# Shaping a nanobody for a BolA family regulator

The nanobody covers an exposed strand edge, neighboring helices and an acidic patch on its target, a BolA family transcriptional regulator from Robiginitomaculaceae. All structures and binding outcomes here are computed, and none is measured.

Target sequence: MGHIASLIKEKLEANFSPSHLEIIDQSHQHAHHAGAKAHAEQHGHAPGSGESHFHVIIVSEKFKGQGLLARHRAVMDVLADVMDGHVHALSLDAKAP

Starting nanobody: EVQLLESGGGEVQPGGSLRLSCAASGFTVSKYRMSWYRQAPGKQREWVSTINPGGTTRYAESVKGRFTISRDNAKNTLYLQMSSLRAEDTAVYYCATLNFRLIDEILYGRKYWGQGTLVTVKP

Modelled complex:
């Protein structure tokens, strides 16, 4: 698990006490796009060039009684600092048990 | 369809001030997390400031007390008021938004960028 993925895990566990949490780095899927490849070659291989795209699955009792938008907003508020950094895209599946 | 157009860059003396603007189209600025980033020559793009939909603001430590992010919802425009400018603030400044779409109960969030506006602080 990469450095950014570990930070996401820490923040979500602390704030939602999830019964299930998956954090999937999808950067390899996007690295094969021609634009992404050209960009990486132009700038060299900086540390942390991966971990740009994530899919998160989170199940938490704390989502009971919340609509889908409210759940997603709550999670994204917790991850605000992460989204300000290296992460370019994140998809989120937030469920109640 | 999301478009961001930065303006207001230019040359300024140390200690001077500039106000950057970011005209947005294709979405409503007040409903999304809006940010400024900057990139100096030969360096990686770095985060500068963010304003959340609720109006809460955050700043990189290097600019706290000198830069102010704001928005004008009627004009659908984001601003960065920069003061006490220093040589190390020389960079291309980018406006960015984190845009969301909810599809089949999955929220998809992605950053979109403008083309940037150059700020040069003369030595």
């Amino acid at each position: 698990m990469g450095h950014i993925a570990s930070l996401i895990k820490e923040k979500l566990e602390a704030n939602f006490s999830p019964s299930h949490l998956e954090i999937i780095d999808q950067s390899h899927q996007h690295a094969h796009h021609a634009g992404a490849k050209a960009h990486a070659e132009q700038h060299g291989h900086a540390p942390g060039s991966g971990e740009s795209h994530f899919h998160v699955i989170i199940v938490s009792e704390k989502f009971k009684g919340q609509g889908l938008l409210a759940r997603h907003r709550a999670v994204m508020d917790v991850l605000a600092d992460v989204m300000d950094g290296h992460v370019h895209a994140l998809s989120l599946d937030a469920k109640a048990p | 369809e999301v478009q961001l157009l930065e303006s207001g860059g230019g040359e300024v003396q140390p200690g001077g001030s500039l106000r950057l603007s970011c005209a947005a189209s294709g979405f409503t600025v007040s409903k999304y997390r809006m940010s400024w980033y900057r990139q100096a020559p030969g360096k990686q793009r770095e985060w500068v400031s963010t304003i959340n939909p609720g109006g809460t603001t955050r700043y990189a430590e290097s600019v706290k007390g000198r830069f102010t992010i704001s928005r004008d919802n009627a004009k659908n425009t984001l601003y960065l008021q920069m003061s006490s400018l220093r040589a190390e603030d020389t960079a291309v400044y980018y406006c960015a938004t984190l845009n969301f779409r909810l599809i089949d109960e999955i929220l998809y969030g992605r950053k979109y960028w403008g083309q940037g506006t150059l700020v040069t602080v003369k030595p």

Each mutant is built on and compared with the template, the best design so far. Mutated residues always belong to the binder, and the residues they touch belong to the target.

## Arg33Pro, Thr50Ile, Glu105Arg

Q: Arg33 in CDR1 salt-bridges Asp84, Thr50 in CDR2 hydrogen-bonds to it, and Glu105 in CDR3 touches Leu68. Is this mutant's predicted binding stronger or weaker?

A: Much weaker. Arg105 pairs with Asp93 but sits near positive Lys95, and the pose shifts. Pro33 and Ile50 let go of Asp84, which probably contributes.

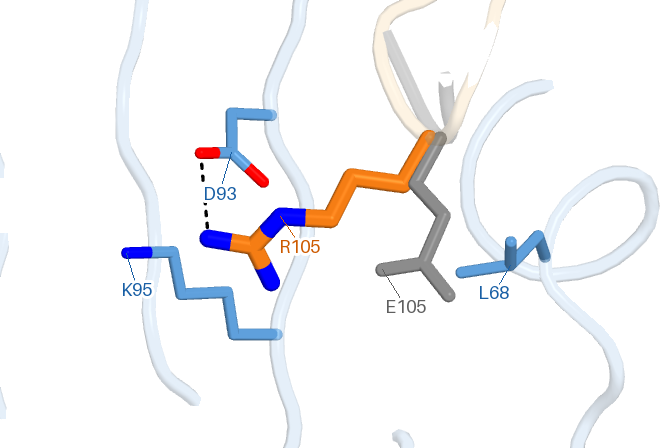
Glu105Arg with target Leu68, Asp93 and Lys95 (old side chain gray, new orange, target blue). The close-ups each come from a single predicted structure, whose polar contacts are dashed; the discussion ignores those that don't recur across predictions.

## Arg33Tyr, Thr50Asn, Phe100Leu

Q: Arg33 and Thr50 hold Asp84, while Phe100 in CDR3 rests on Met76. Does predicted binding go up, down or stay flat?

A: Down. Tyr33 reaches Arg73, Met76 and Asp77, Asn50 grazes Ala80, and Leu100 disengages. Binder Arg58 also releases Asp84, so the new contacts may not repay those lost.

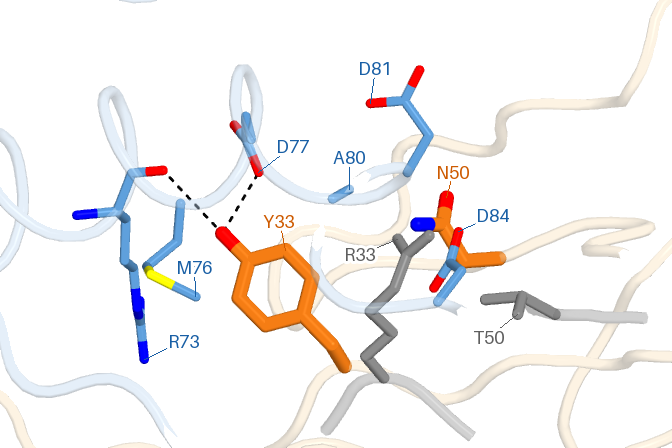
Arg33Tyr and Thr50Asn with target Arg73, Asp77 and Asp84.

## Leu98Asp, Tyr108Ile, Gly109Tyr

Q: In CDR3, Leu98 touches Met83, Tyr108 touches Ser91, and Gly109 pairs backbones with Leu90. Does the modelled fit improve?

A: No, predicted binding worsens. Tyr109 keeps the pairing and reaches Met76, but Asp98 and Ile108 make only faint contact. Aspartate probably suits oily Met83 poorly.

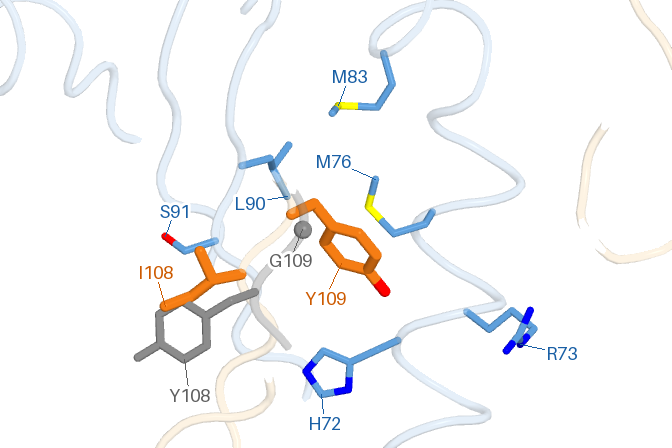
Gly109Tyr and Tyr108Ile with target Met76, Leu90 and Ser91.

## Arg33Leu, Leu107Asn, Lys111Ala

Q: Arg33 bridges to Asp84. In CDR3, Leu107 meets His72 and Leu92, and Lys111 hydrogen-bonds to the backbones of Met83, Gly85, Val87 and His88. Is predicted binding stronger or weaker?

A: Far weaker, with no reliable pose. Losing the lysine's amine, a good partner for backbone oxygens, is one plausible cause.

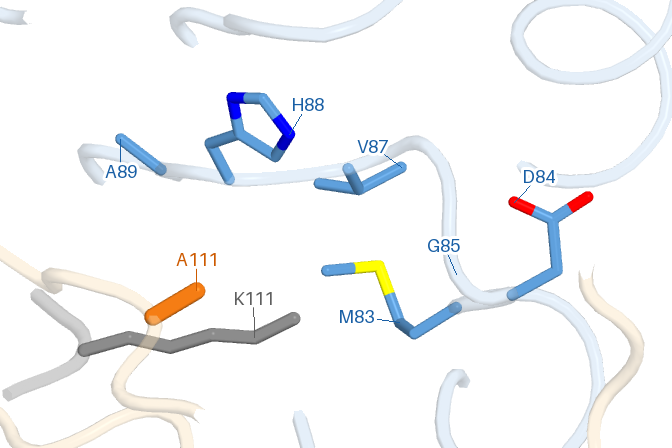
Lys111Ala with target Met83, Gly85 and Val87.

## Arg33Leu, Thr50Asn, Arg58Tyr

Q: All three original residues engage Asp84, and Arg58 in CDR2 also bridges to Asp81. Is expected binding up, down or flat?

A: Sharply down. No dependable complex emerges, perhaps because the acidic patch loses both arginine partners.

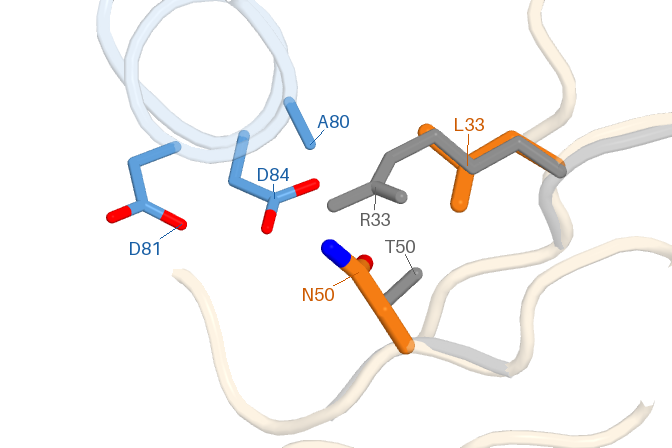
Arg33Leu and Thr50Asn, overlaid on the template's pose, with target Asp81 and Asp84.

## Ser35Asp, Arg58Asn, Leu107Ile

Q: Ser35 in CDR1 grazes Asp84, Arg58 bridges to Asp81 and Asp84, and Leu107 meets His72 and Leu92. Does complementarity improve?

A: No, predicted binding worsens greatly, and the placement is uncertain. Adding an acid while removing an arginine may repel the target's aspartates.

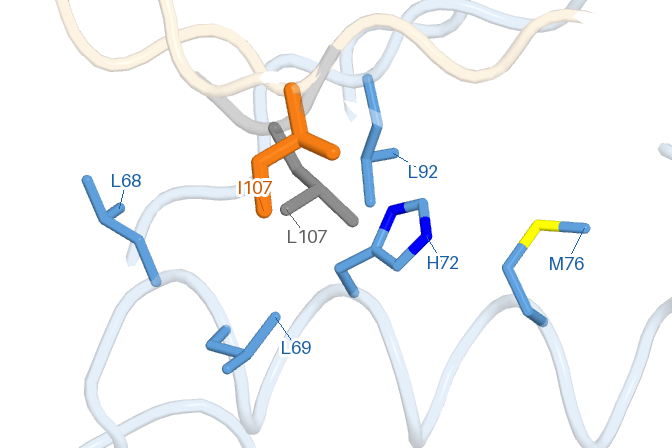
Leu107Ile with target His72, Met76 and Leu92.

## Arg33Lys, Ile106Leu, Leu107Ile

Q: Arg33 contacts Ala80 and Asp84, Ile106 in CDR3 touches Asp93, and Leu107 meets His72 and Leu92. Is modelled binding stronger or weaker?

A: Much weaker, without a trustworthy pose. Charge and hydrophobicity are preserved, suggesting that side-chain shape matters somewhere among these positions.

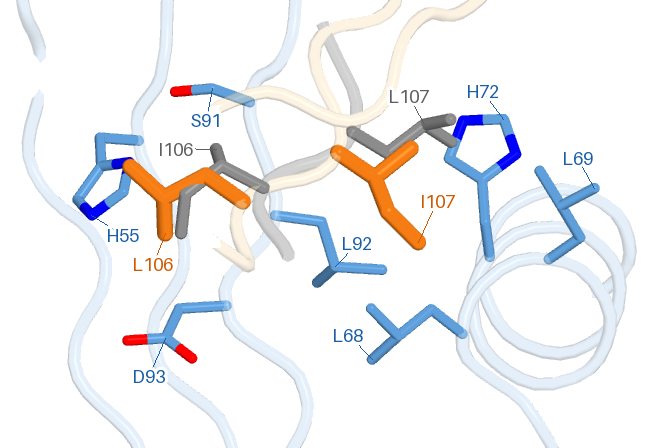
Leu107Ile and Ile106Leu with target His72, Leu92 and Asp93.

## Arg33Ser, Gly109Val, Arg110Ile

Q: Arg33 contacts Ala80 and Asp84, Gly109 pairs with Leu90, and Arg110 in CDR3 lies against His88 and Ala89. Is predicted binding up, down or flat?

A: About flat, so the template stays. Ser33 disengages and binder Arg58 loses its Asp81 bridge. Val109 and Ile110 keep the old contacts, and Val109 adds Met76, possibly compensating.

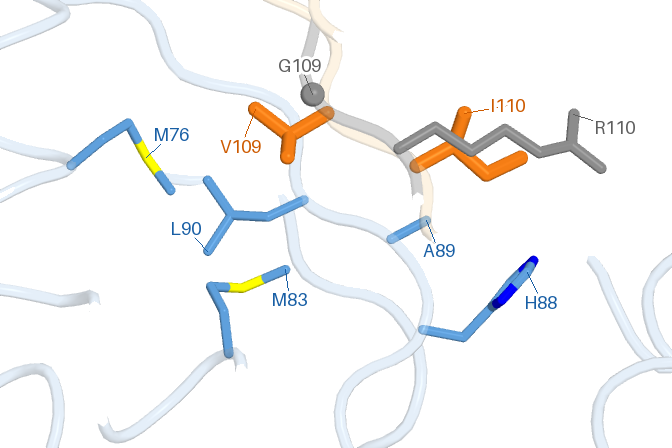
Gly109Val and Arg110Ile with target Met76, His88 and Ala89.

## Thr50Tyr, Leu98Tyr, Leu107His

Q: Thr50 hydrogen-bonds to Asp84, Leu98 touches Met83, and Leu107 meets His72 and Leu92. Does the fit improve?

A: No, predicted binding is far worse, although Tyr98 adds Met76 and Leu90 and His107 adds Leu68. Tyr50 merely leans on Asp84, and binder Arg58 loses its bridge there, a likely cost.

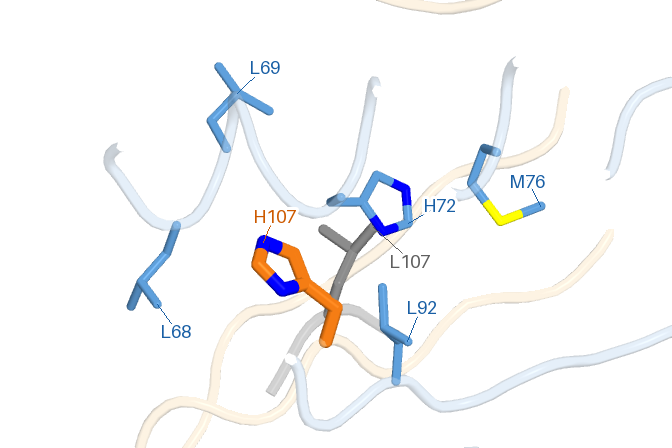
Leu107His with target Leu68, His72 and Leu92.

## Asn99Asp, Phe100Leu, Arg110Thr

Q: Asn99 in CDR3 has no lasting contact, Phe100 touches Met76, and Arg110 touches His88 and Ala89. Is computed binding stronger or weaker?

A: Neither; about equal, and the template stays. Asp99 remains free, Leu100 keeps Met76, and Thr110 loosens. New packing by binder Leu102 and Leu107 may offset that.

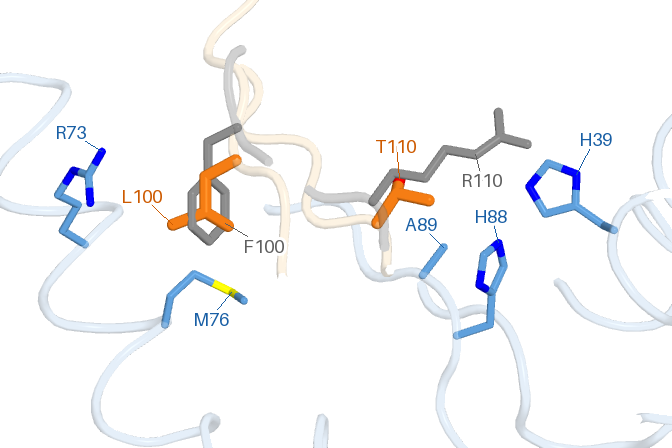
Arg110Thr and Phe100Leu with target Met76, His88 and Ala89.

## Thr56Arg

Q: Thr56 in CDR2 makes no stable contact. Does arginine send predicted binding up, down or leave it flat?

A: Up, and this mutant becomes the template. Arg56 only brushes Asp81, so the gain may reflect longer-range attraction to the acidic patch.

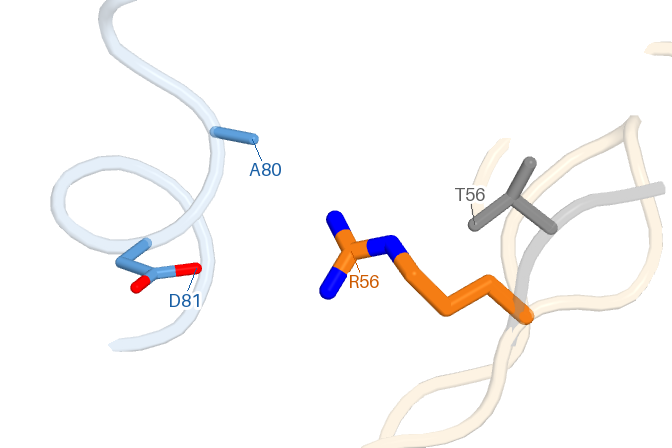
Thr56Arg with target Ala80 and Asp81.

## Ser35Asn, Leu98Thr, Arg110Ser

Q: Ser35 grazes Asp84, Leu98 touches Met83, and Arg110 touches Ala89. Does complementarity improve?

A: No, expected binding falls steeply, leaving no convincing pose. Smaller, more polar threonine may cover target Met83 poorly.

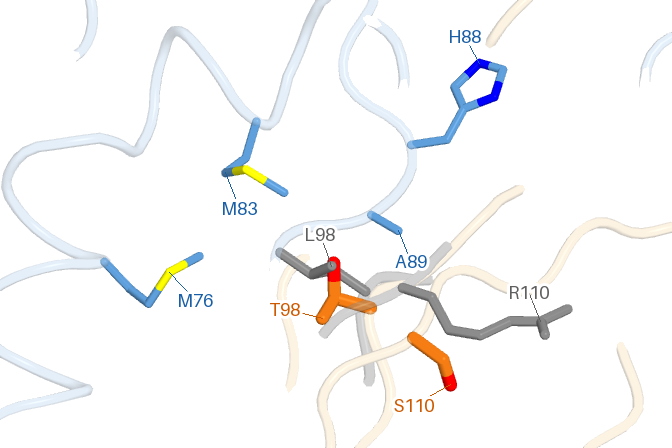
Arg110Ser and Leu98Thr, overlaid on the template's pose, with target Met83 and Ala89.

## Glu105Gly, Gly109Ala, Arg110Tyr

Q: Glu105 touches Leu68, Gly109 pairs with Leu90, and Arg110 touches Ala89. Is predicted binding stronger or weaker?

A: Stronger, and all three mutations join the template. Gly105's backbone hydrogen-bonds to His72, Ala109 and Tyr110 keep the old contacts, and binder Leu107 gains Met76. The loop may seat better, though no single mutation can be credited.

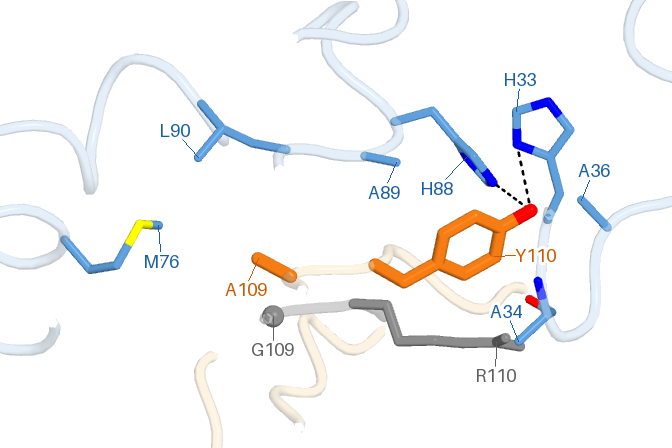
Arg110Tyr and Gly109Ala with target Ala89 and Leu90.

## Leu107Asn, Tyr110Gln, Tyr112Trp

Q: Leu107 nestles among His72, Met76 and Leu92, Tyr110 touches Ala89, and Tyr112 in CDR3 lacks a steady partner. Is modelled binding up, down or flat?

A: Far down. Gln110 adds His88 and Trp112 stays free. Asn107 bonds to the backbones of Leu68 and Leu92 but stops packing against Met76 and Leu92, probably being too polar there.

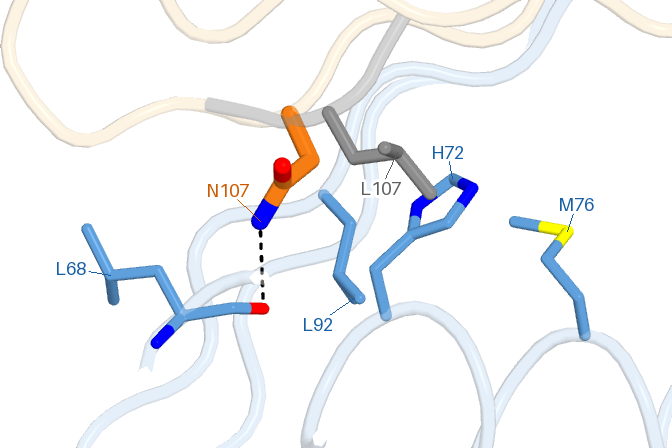
Leu107Asn with target Leu68, His72, Met76 and Leu92.

## Leu98Arg, Tyr108Pro, Tyr110Asp

Q: Leu98 touches Met83, Tyr108 touches Ser91, and Tyr110 touches Ala89. Does the fit improve?

A: No, predicted binding is much worse and the pose unresolved. Proline may distort the paired strand, and the new charges may suit their nonpolar neighbors poorly.

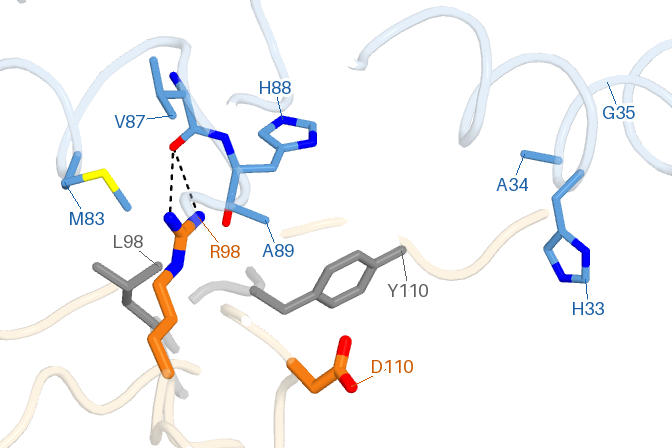
Leu98Arg and Tyr110Asp with target Met83 and Ala89.

## Lys31Thr, Thr57Leu, Phe100Leu

Q: Lys31 in CDR1 and Thr57 in CDR2 lack lasting contacts, while Phe100 touches Met76. Is expected binding stronger or weaker?

A: Stronger, and all three enter the template. None of the new residues steadily touches the target, so contacts do not explain the gain.

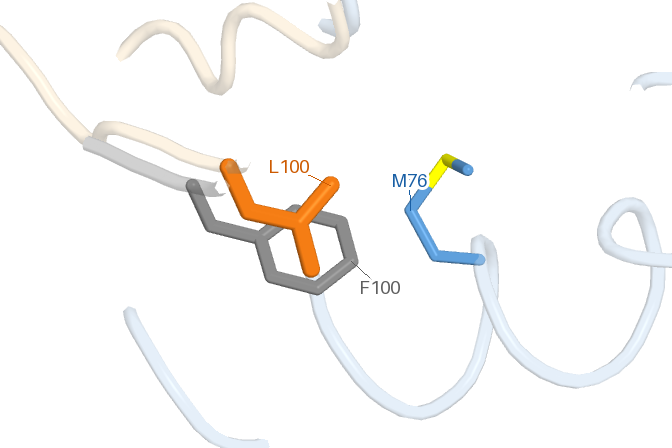
Phe100Leu with target Met76.

## Thr50Val, Leu98Ile, Ile106Met

Q: Thr50 hydrogen-bonds to Asp84, Leu98 touches Met83, and Ile106 touches Asp93. Is predicted binding up, down or flat?

A: Steeply down, with no reliable placement. Valine mimics threonine's shape but lacks its hydroxyl, which may be part of the cause.

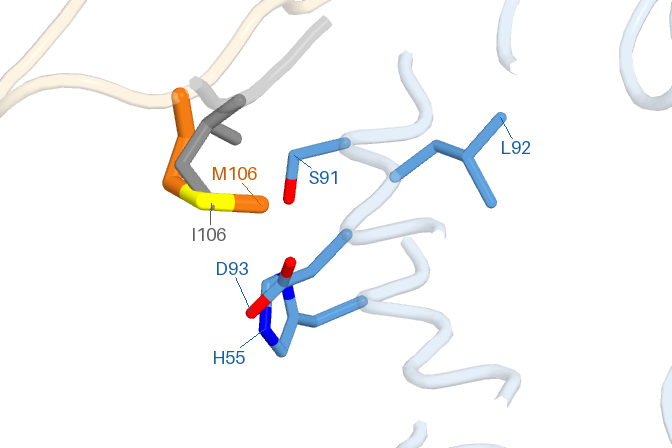
Ile106Met, overlaid on the template's pose, with target His55 and Asp93.

## Asn52Asp

Q: Asn52 in CDR2 has no regular target partner. Does aspartate improve complementarity?

A: No, predicted binding worsens greatly. Asp52 also lacks a partner, but binder Arg33 loses a bridge to Asp81, and binder Tyr37 shifts from target Gly85 to Asp84. The added charge may blunt attraction to the acidic patch.

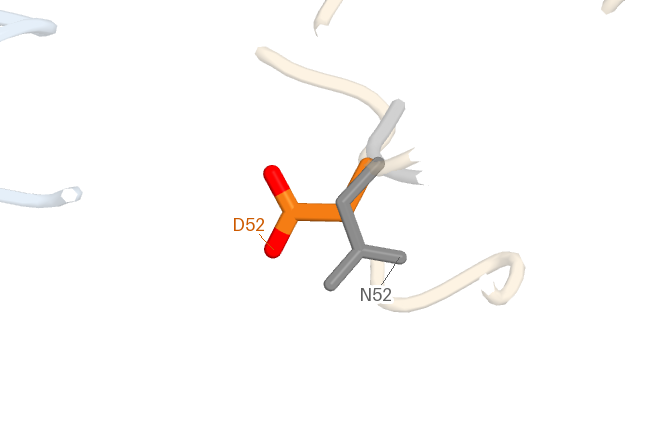
Asn52Asp, with no target residue close enough to draw.

## What this target wants

The best design carries Lys31Thr, Thr56Arg, Thr57Leu, Phe100Leu, Glu105Gly, Gly109Ala and Arg110Tyr. Its interface is confidently modelled, and its predicted binding is far better than the starting nanobody's.

Final sequence: EVQLLESGGGEVQPGGSLRLSCAASGFTVSTYRMSWYRQAPGKQREWVSTINPGGRLRYAESVKGRFTISRDNAKNTLYLQMSSLRAEDTAVYYCATLNLRLIDGILYAYKYWGQGTLVTVKP

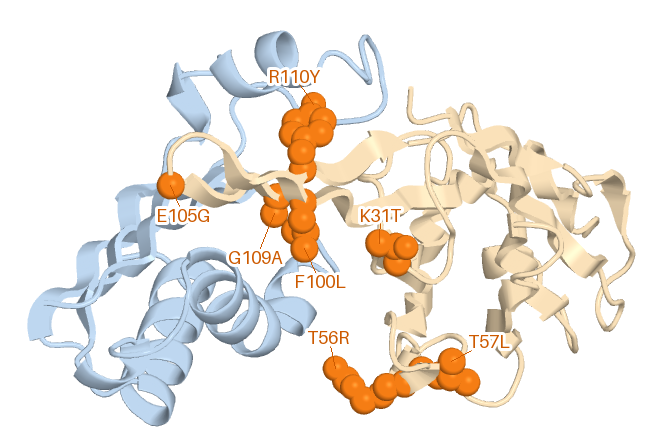
The final complex, with the target pale blue, the binder pale orange and mutated side chains as orange spheres.

The predictions favor positive charge facing target Asp81 and Asp84, supplied by binder Arg33, Arg56 and Arg58, alongside a small hydroxyl at Thr50. Only Thr56Arg and Asn52Asp are tested alone, and both support this preference in charge. Arg33 appears replaceable in one combination.

They also favor a CDR3 that pairs backbones with target His88, Leu90 and Leu92. Binder Leu107 covers His72, Met76 and Leu92, binder Leu98 covers Met83, and binder Lys111 bonds to the target backbone around Gly85. Binder positions 100, 109 and 110 are more forgiving, with leucine, alanine and tyrosine in the best design.

The predictions argue against adding acids near the acidic patch, and against replacing binder Thr50, Arg58, Leu98, Leu107 or Lys111. Every mutant altering one of these fares worse, even with similar side chains, though each carries other mutations too.